# Design review: a helical minibinder against a Selenomonas redoxin

A tyrosine set in a loop is the landmark of this site on the redoxin from Selenomonas sp. FOBRC6. The surface around it includes a strand that offers a valine and backbone hydrogen-bonding groups, a threonine in another loop, and helices bearing charged and aromatic side chains.

The target sequence, possibly one domain of the full protein: MGTYSDQKESDDEAAKRGASADTAGAFAADFTLRDQYGVAHRFSDYRGHSVLLVFWATWCPDCMEELPDIEELYRTYQQTEGDMIILGVNTPNREPETDVDGITAFMEKNNYTFPTLMDEDGRVFDAYQIRTYPTVYFIGSDGRIKNCVKEVIHLEEMKRRMKQP

The starting binder, 64 residues long: SLREYIRAVREVFKQTDDPEIAKAIREILTELINAEDNAVRRIRYYQLLREAHRAIERLEAAQQ

Computed backbone of the complex, before any changes:
Amino acid sequence: MGTYSDQKESDDEAAKRGASADTAGAFAADFTLRDQYGVAHRFSDYRGHSVLLVFWATWCPDCMEELPDIEELYRTYQQTEGDMIILGVNTPNREPETDVDGITAFMEKNNYTFPTLMDEDGRVFDAYQIRTYPTVYFIGSDGRIKNCVKEVIHLEEMKRRMKQP
Amino acid sequence: SLREYIRAVREVFKQTDDPEIAKAIREILTELINAEDNAVRRIRYYQLLREAHRAIERLEAAQQ
Repeated sequence: MGTYSDQKESDDEAAKRGASADTAGAFAADFTLRDQYGVAHRFSDYRGHSVLLVFWATWCPDCMEELPDIEELYRTYQQTEGDMIILGVNTPNREPETDVDGITAFMEKNNYTFPTLMDEDGRVFDAYQIRTYPTVYFIGSDGRIKNCVKEVIHLEEMKRRMKQP
Repeated sequence: SLREYIRAVREVFKQTDDPEIAKAIREILTELINAEDNAVRRIRYYQLLREAHRAIERLEAAQQ
């Protein structure tokens, strides 16, 4: 079966590609969802911009570690008219998640201003195969998935991955 | 025209000292975005929406 060396290399390759391997190079699924302000976002409108999609939940402890960095990243690019778009995605009413108003109040309480899209029927979560939180997709300006990270990463690593070709 | 509208909105963001004016513009932009079928025009409105958010944050911070 696998030798120690074979298994180790396979595990290392899977870990590196696990952030991006199953979806790398594929076009990110298109969608239209409304954010906490009621604004409809059509994902295909963001062609020409790199996009960071963050799938998160209010009850998720690891998300609480990462969201402050997401907000800081959002404010950085908001001020520079940069080519980077930051979007959160949440599933209202999917137990134990609260409703849209509850998610919105949670964001206001914590001063999270980045737009979070409300996937009320779960179709975007399904299309992006979300099974753990947080899950972050890095999508290039051509609309192709560059990589997917299923672990907490910090601000400098987020910036590095956003700049990768 | 859209160009004139964008210029006028940006001037309001620069001139106003009242965050409620910026919030009102945010609400108008939300309705414009949600009704707009032309992608190029929607993208311009998204940009103005981000500018409105920055203005609201700046103006609310100044009132504290």

At the outset, the binder's second helix lies against the strand, with Thr30 and Ile33 touching target Val39 and Asn34 hydrogen bonding to the backbone of target Gly38 and Ala40. The third helix supplies the remaining contacts, among them Arg42 with target Asp45, His53 with the landmark, target Tyr37, and Glu57 with target Arg75.

All structures and outcomes here come from computation, and none from measurement. Each mutant is compared with the parent sequence, meaning the best design up to that point.

## Y5F+R54Q

For the Y5F+R54Q mutant, predicted affinity falls relative to the parent sequence. Binder Tyr5, in the first helix, has no persistent contact with the target, while Arg54, in the third, rests against target Gln78 and hydrogen bonds to its backbone. The mutant cannot be placed reliably on the target. Losing the arginine is the likelier cause, but the substitutions are not separated here. Neither is kept.

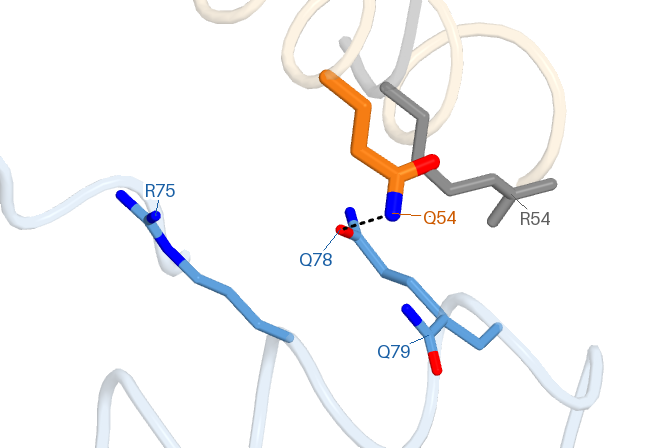
R54Q near target Arg75, Gln78 and Gln79, with the old side chain in gray, the new one in orange and target residues in blue. Here and below, any dashes link polar atoms that lie close in one sampled model; the text goes by what most predictions agree on, which may be fewer bonds.

## R42F

Under R42F, modelled binding is worse. Binder Arg42 forms a salt bridge with target Asp45 and lies against target Arg42 despite their shared charge. Phenylalanine could stack on an arginine but cannot pair with a carboxylate, which may explain why no dependable binding geometry emerges. The parent sequence stands.

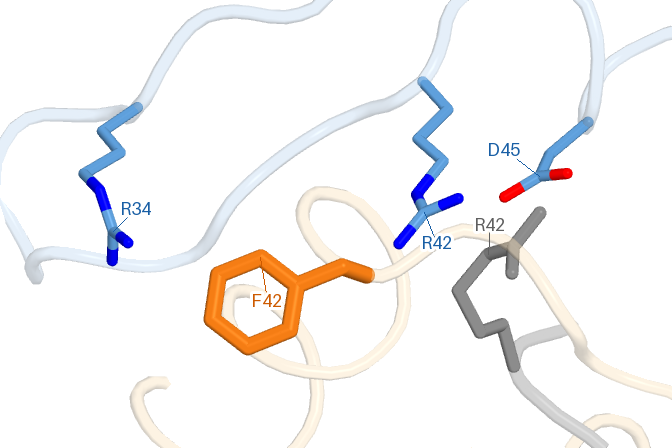
R42F superimposed on the parent's pose, with target Arg34, Arg42 and Asp45.

## A39S+L49H

The predicted effect of A39S+L49H, judged against the parent sequence, is an improvement. Both positions are in the binder's third helix. Ser39 only grazes target Asp45, as alanine does. His49 retains leucine's contact with target Val39 and also reaches target Tyr37, plausibly because a flat ring suits an aromatic neighbor.

Elsewhere, binder Thr30 now touches target Gly38, binder Tyr46 meets target Val39, and binder Arg54 approaches the similarly charged target Arg75. The gain cannot be assigned to either substitution alone, and both are carried forward.

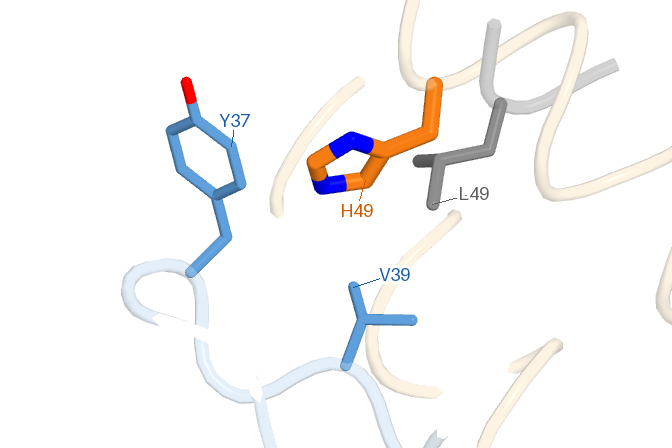
L49H beside target Tyr37 and Val39.

## S39D

S39D brings a predicted loss in complex formation. Where the binder's serine brushes target Asp45, aspartate puts one negative charge close to another. Repulsion is the natural inference, although binder Arg54 also loses touch with target Arg75 farther along the helix. Ser39 stays.

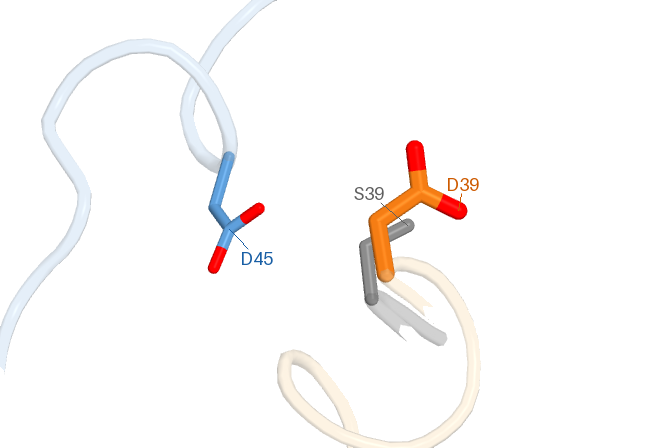
S39D next to target Asp45.

## E36A

Against the parent sequence, E36A is predicted to bind far more weakly. Glu36 sits in the binder loop between the second and third helices and makes only glancing contact with target Arg42, yet the alanine mutant has no convincing placement. So little contact does not explain so large a loss, though longer-range attraction or loop shape might contribute. Glu36 is retained.

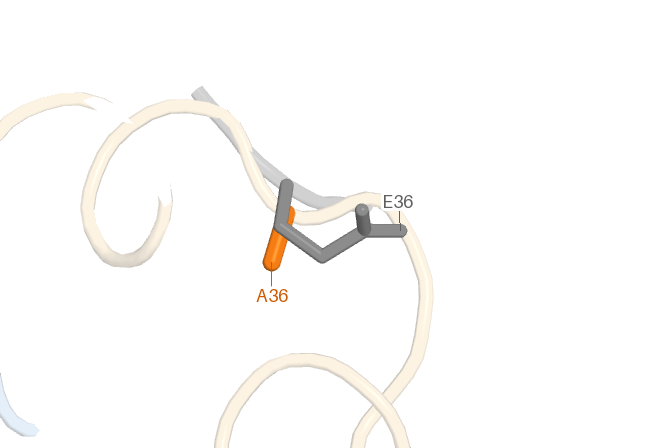
E36A overlaid on the parent's pose, with no target residue near enough to draw.

## R42F with Ser39 and His49 present

For R42F in this newer background, computed affinity falls steeply relative to the parent sequence. The binder again gives up the arginine that pairs with target Asp45 and leans on target Arg42, and again the complex becomes uncertain. Agreement across two backgrounds suggests that a nonpolar ring is poorly matched to this charged patch. The substitution is dropped.

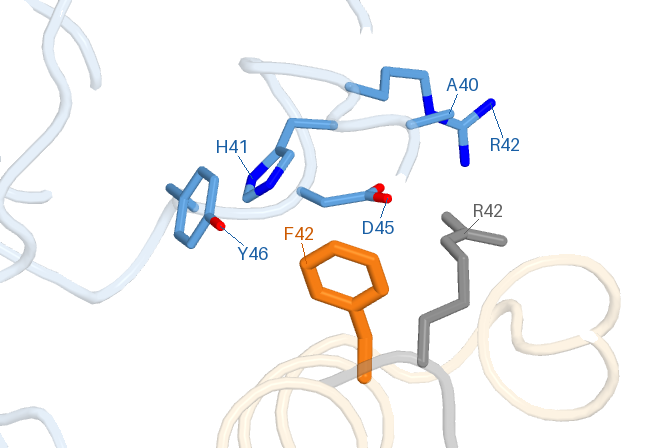
R42F among target Ala40, His41, Arg42, Asp45 and Tyr46.

## R42Q+H53L

Under R42Q+H53L, predicted binding is much worse. Glutamine lacks the charge for a salt bridge with target Asp45. Leucine cannot reproduce the hydrogen bond to target Tyr37 made by binder His53, which in the parent also nestles against that ring and target Thr113. With no trustworthy pose and both positions altered, the loss cannot be apportioned. Neither substitution is kept.

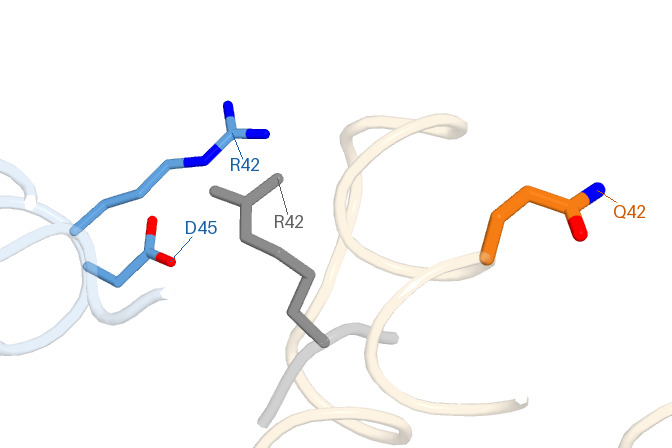
R42Q superimposed on the parent's pose, with target Arg42 and Asp45.

## R54Q

The effect of R54Q alone is a reduction in modelled binding. In the parent sequence, binder Arg54 lies along target Arg75 and hydrogen bonds to target Thr113. The shorter glutamine holds no lasting contact. Arginine's reach and hydrogen bonding appear to be worth more than relief from a neighboring positive charge, and Arg54 remains.

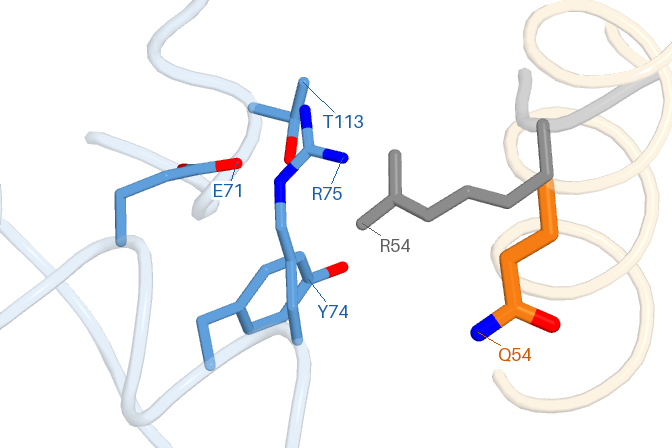
R54Q with target Glu71, Tyr74, Arg75 and Thr113.

## H53K

H53K yields a predicted gain in complex formation. The binder's histidine touches target Tyr37 and Thr113 and hydrogen bonds to the tyrosine. Lysine still lies against target Tyr37, but directs its hydrogen bonds to target Tyr74 and the backbone of Thr113. Its flexible hydrocarbon stem probably covers the ring while the amine reaches polar partners beyond. Lys53 enters the parent sequence.

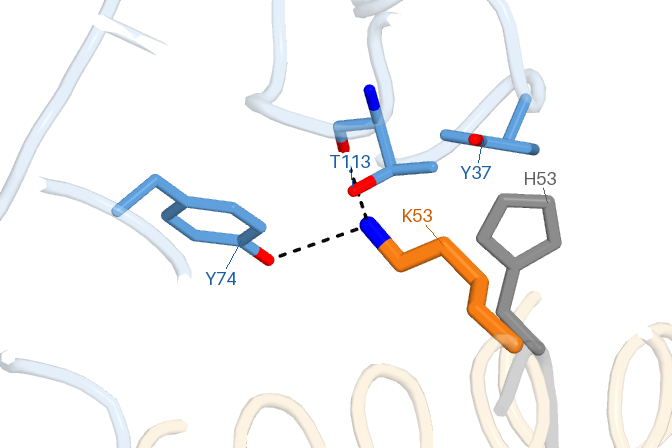
H53K among target Tyr37, Tyr74 and Thr113.

## Y46S

Compared with the parent sequence, Y46S is expected to bind more weakly. Binder Tyr46, in the third helix, contacts target Val39 and Tyr46 and hydrogen bonds to target Asp45 and the Ala40 backbone. Serine merely skims target Tyr37 and Val39, and the binder adopts a different pose. The side chain seems too short to span the gap to the strand, and it is not adopted.

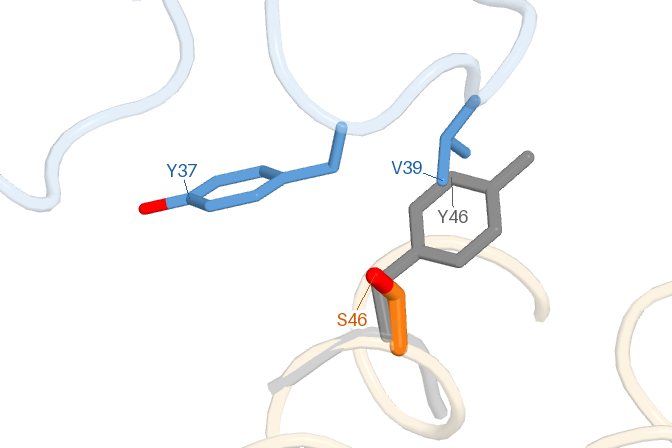
Y46S near target Tyr37 and Val39, with the parent binder overlaid on the mutant's pose.

## K53V

For the K53V mutant, predicted affinity rises sharply over the parent sequence. Valine gives up lysine's hydrogen bonds to target Tyr74 and the Thr113 backbone, and simply fits against target Tyr37 and Thr113. A compact, branched hydrocarbon may fill this space without the cost of immobilizing a long chain or stripping water from a charge. Hydrogen bonds, on this reading, can be worth less than a snug fit. Val53 is carried forward.

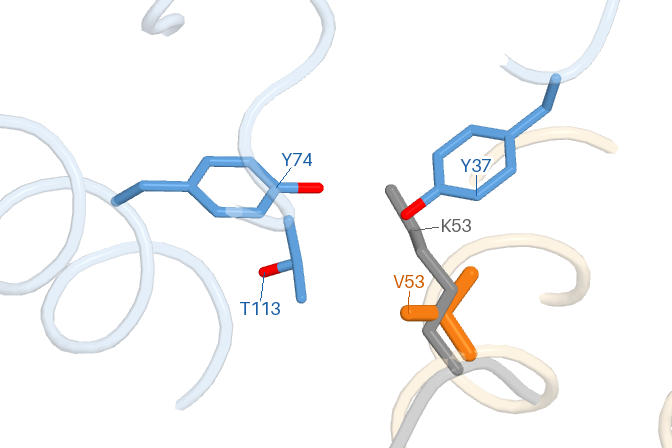
K53V with target Tyr37, Tyr74 and Thr113.

## R50Q+R54Q

Under R50Q+R54Q, computed binding is far worse. In the parent's third helix, Arg50 rests on target Tyr74. Binder Arg54 now forms a salt bridge with target Glu71, lies against target Arg75 and Gln78, and hydrogen bonds to target Gln78 and Thr113.

The glutamines stay engaged: both touch target Gln78, Gln50 contacts and hydrogen bonds to target Tyr74, and Gln54 hydrogen bonds to target Arg75, Gln78 and Thr113. Binder Asp37, Ser39 and Arg42 even gain contacts. The missing salt bridge and positive charge may outweigh all this, though neither substitution can be singled out. Both are discarded.

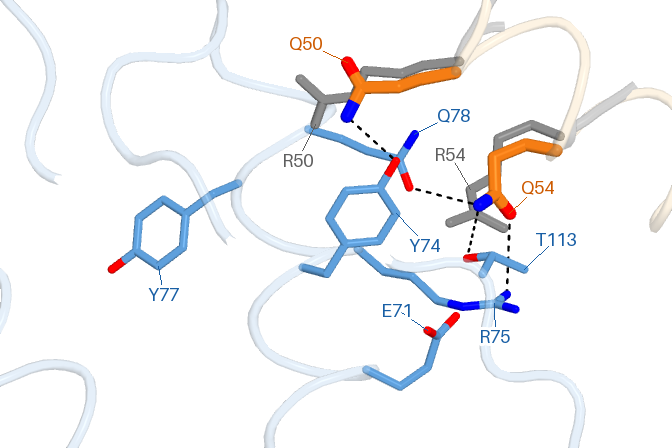
R50Q+R54Q facing target Glu71, Tyr74, Arg75, Tyr77, Gln78 and Thr113.

## R42K

The effect of R42K, judged against the parent sequence, is a reduction in predicted binding. Lysine preserves the salt bridge with target Asp45 and remains near the charge of target Arg42, but now leans on the aspartate instead of that arginine. Binder Asp37 and Ser39 gain hydrogen bonds, while binder Arg26 leaves target Tyr37. Charge alone appears insufficient, perhaps because a flat guanidinium group can stack on another as an amine cannot. The binder keeps Arg42.

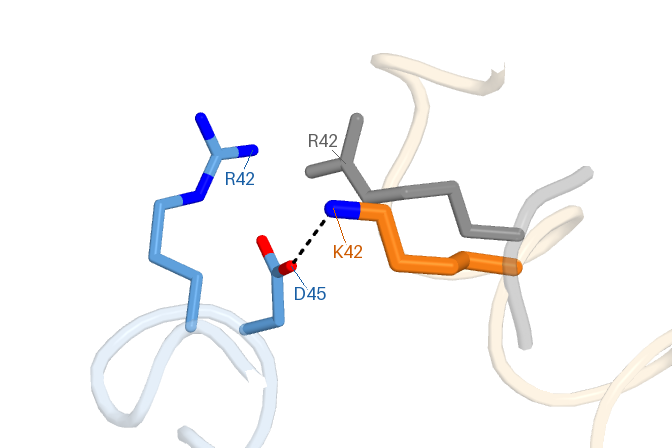
R42K beside target Arg42 and Asp45.

## R42G+R54V

R42G+R54V causes a large predicted loss in complex formation. It removes the binder's salt bridges to target Asp45 and Glu71, toward opposite ends of the third helix, and no reliable arrangement is found. Glycine and valine also favor helices less than arginine does, so both contacts and shape could suffer. The parent sequence is unchanged.

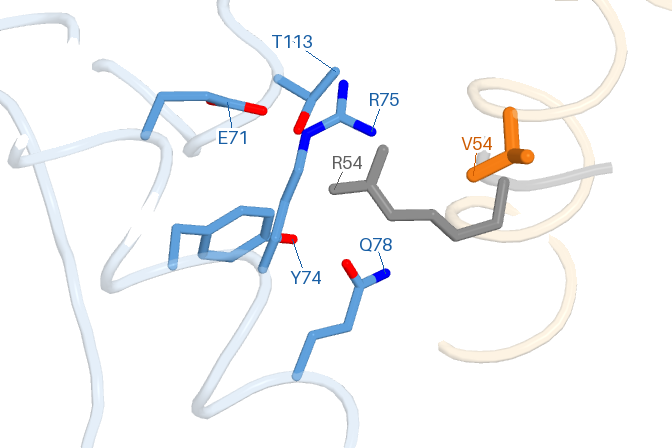
R54V with target Glu71, Tyr74, Arg75, Gln78 and Thr113.

## N34R+Y46W

Set against the parent sequence, N34R+Y46W is modelled as much weaker. Binder Asn34 hydrogen bonds to the backbone of target Gly38 and Ala40, and binder Tyr46 in this parent sits against target Val39 and His41. Both replacements are bulkier and might crowd the strand, but the mutant's position is too uncertain to show whether either does. Neither is kept.

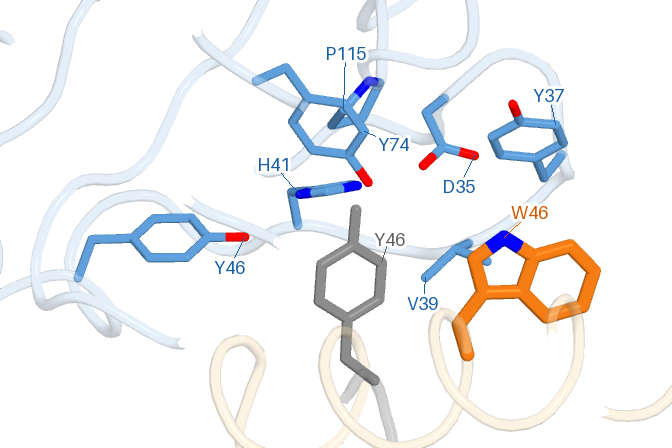
Y46W amid target Asp35, Tyr37, Val39, His41, Tyr46, Tyr74 and Pro115.

## I43L+R50Q

For the I43L+R50Q mutant, expected affinity falls far below that of the parent sequence. Binder Ile43, in the third helix, hardly reaches target Asp45, whereas Leu43 meets target Tyr46 and Ile85. Binder Gln50 keeps arginine's contact with target Tyr74 and adds hydrogen bonds to target Tyr74, Gln78 and the Thr113 backbone. These contacts belong to an altered pose and do not themselves explain the decline. The pair is set aside.

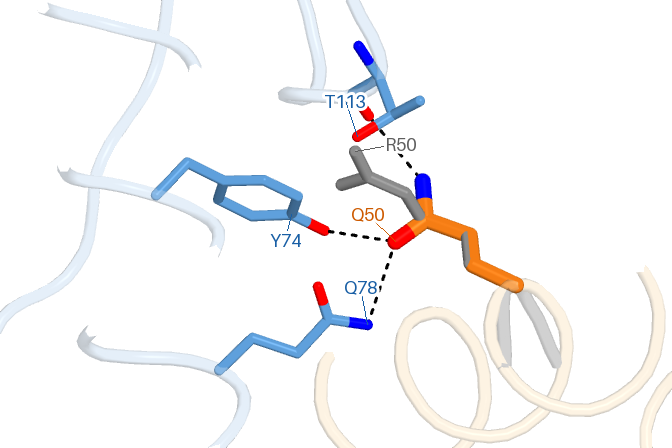
R50Q near target Tyr74, Gln78 and Thr113, with the parent binder overlaid on the mutant's pose.

## E51L

Under E51L, predicted binding is much worse. Glu51, in the binder's third helix, has no regular partner on the target, and the leucine mutant cannot be positioned with confidence. Interface contacts offer no explanation. One possibility is that the glutamate steadies its own arginine-rich helix. It stays in the parent sequence.

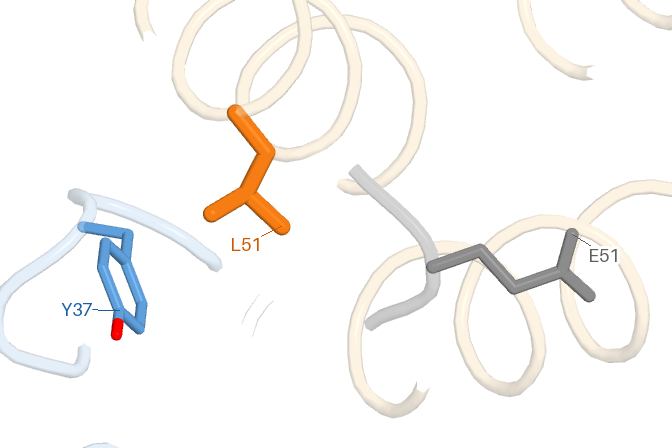
E51L superimposed on the parent's pose, with target Tyr37.

## R50Y

The effect of R50Y on computed binding is a large reduction. Like the binder's arginine, tyrosine lies against target Tyr74, and it also touches target Gln78 and hydrogen bonds to the backbone of target Arg75. Those additions do not account for a loss. Since the mutants containing Gln50 also fare badly, positive charge or arginine's shape may matter here. Arg50 is retained.

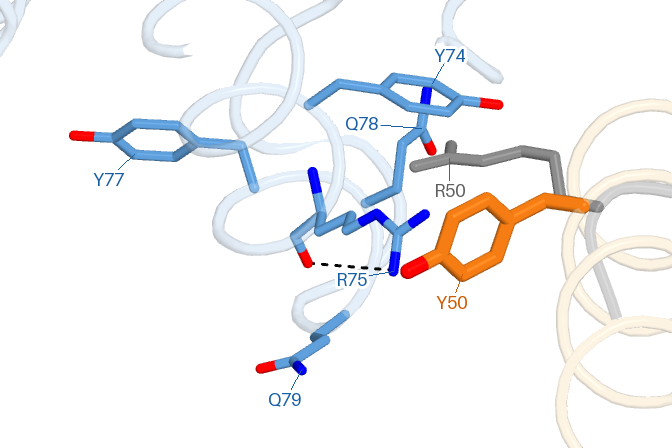
R50Y alongside target Tyr74, Arg75, Tyr77, Gln78 and Gln79.

## Y46K

Y46K makes essentially no difference to predicted complex formation. Lysine loses the binder tyrosine's contact with target His41, keeps the one with target Val39, and hydrogen bonds to target Tyr46 and the Ala40 backbone. Taken with the serine result, this suggests that reaching the strand matters more than having a ring. With no advantage gained, the parent sequence keeps its tyrosine.

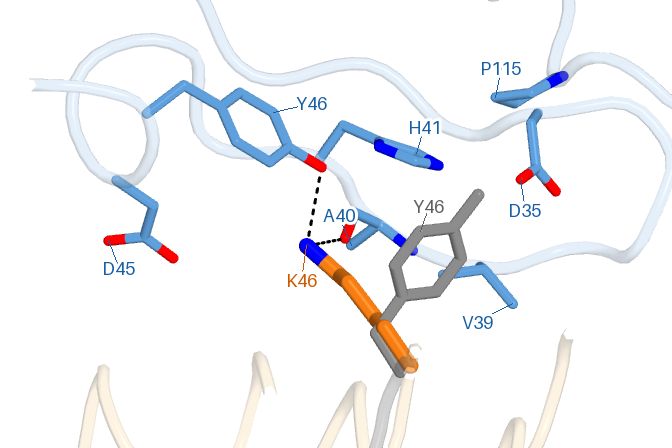
Y46K among target Asp35, Val39, Ala40, His41, Asp45, Tyr46 and Pro115.

## The resulting design

The best design overall is the K53V mutant, which differs from the start by A39S+L49H+H53V, with position 53 passing through lysine on the way. It is predicted to bind far better than the starting binder, and its interface is modelled with confidence.

Its sequence: SLREYIRAVREVFKQTDDPEIAKAIREILTELINAEDNSVRRIRYYQLHREAVRAIERLEAAQQ

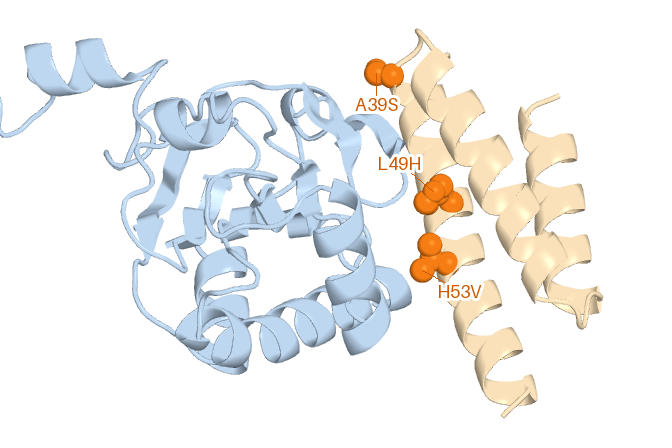
The whole final complex, with the target in pale blue, the binder in pale orange and the side chains that differ from the start as orange spheres.

## What this target wants from a binder

The predictions favor close packing around target Tyr37 and Val39. At binder position 53, compact valine against target Tyr37 and Thr113 does better than lysine, which does better than histidine. Leucine appears there only alongside another substitution and remains an open question. Binder His49 spans target Tyr37 and Val39, although its benefit is not separated from that of Ser39. From the binder's second helix, Arg26, Thr30 and Ile33 complete the packing and Asn34 bonds to the target backbone, but none is tested alone. Binder position 46 appears to need enough length to reach the strand, with tyrosine and lysine about equal.

Around this center, the predictions favor arginine at binder positions 42, 50 and 54. The first pairs with target Asp45, where even lysine falls short, the second rests on target Tyr74, and the third reaches target Glu71, Gln78 and Thr113. Binder Glu57 adds a salt bridge to target Arg75.

The models disfavor neutral replacements for those arginines, an acid at binder position 39 beside target Asp45, and a very short side chain at binder position 46. They also disfavor the nonpolar replacements tried at binder Glu36 and Glu51, so a residue with little or no target contact should not be assumed free to change.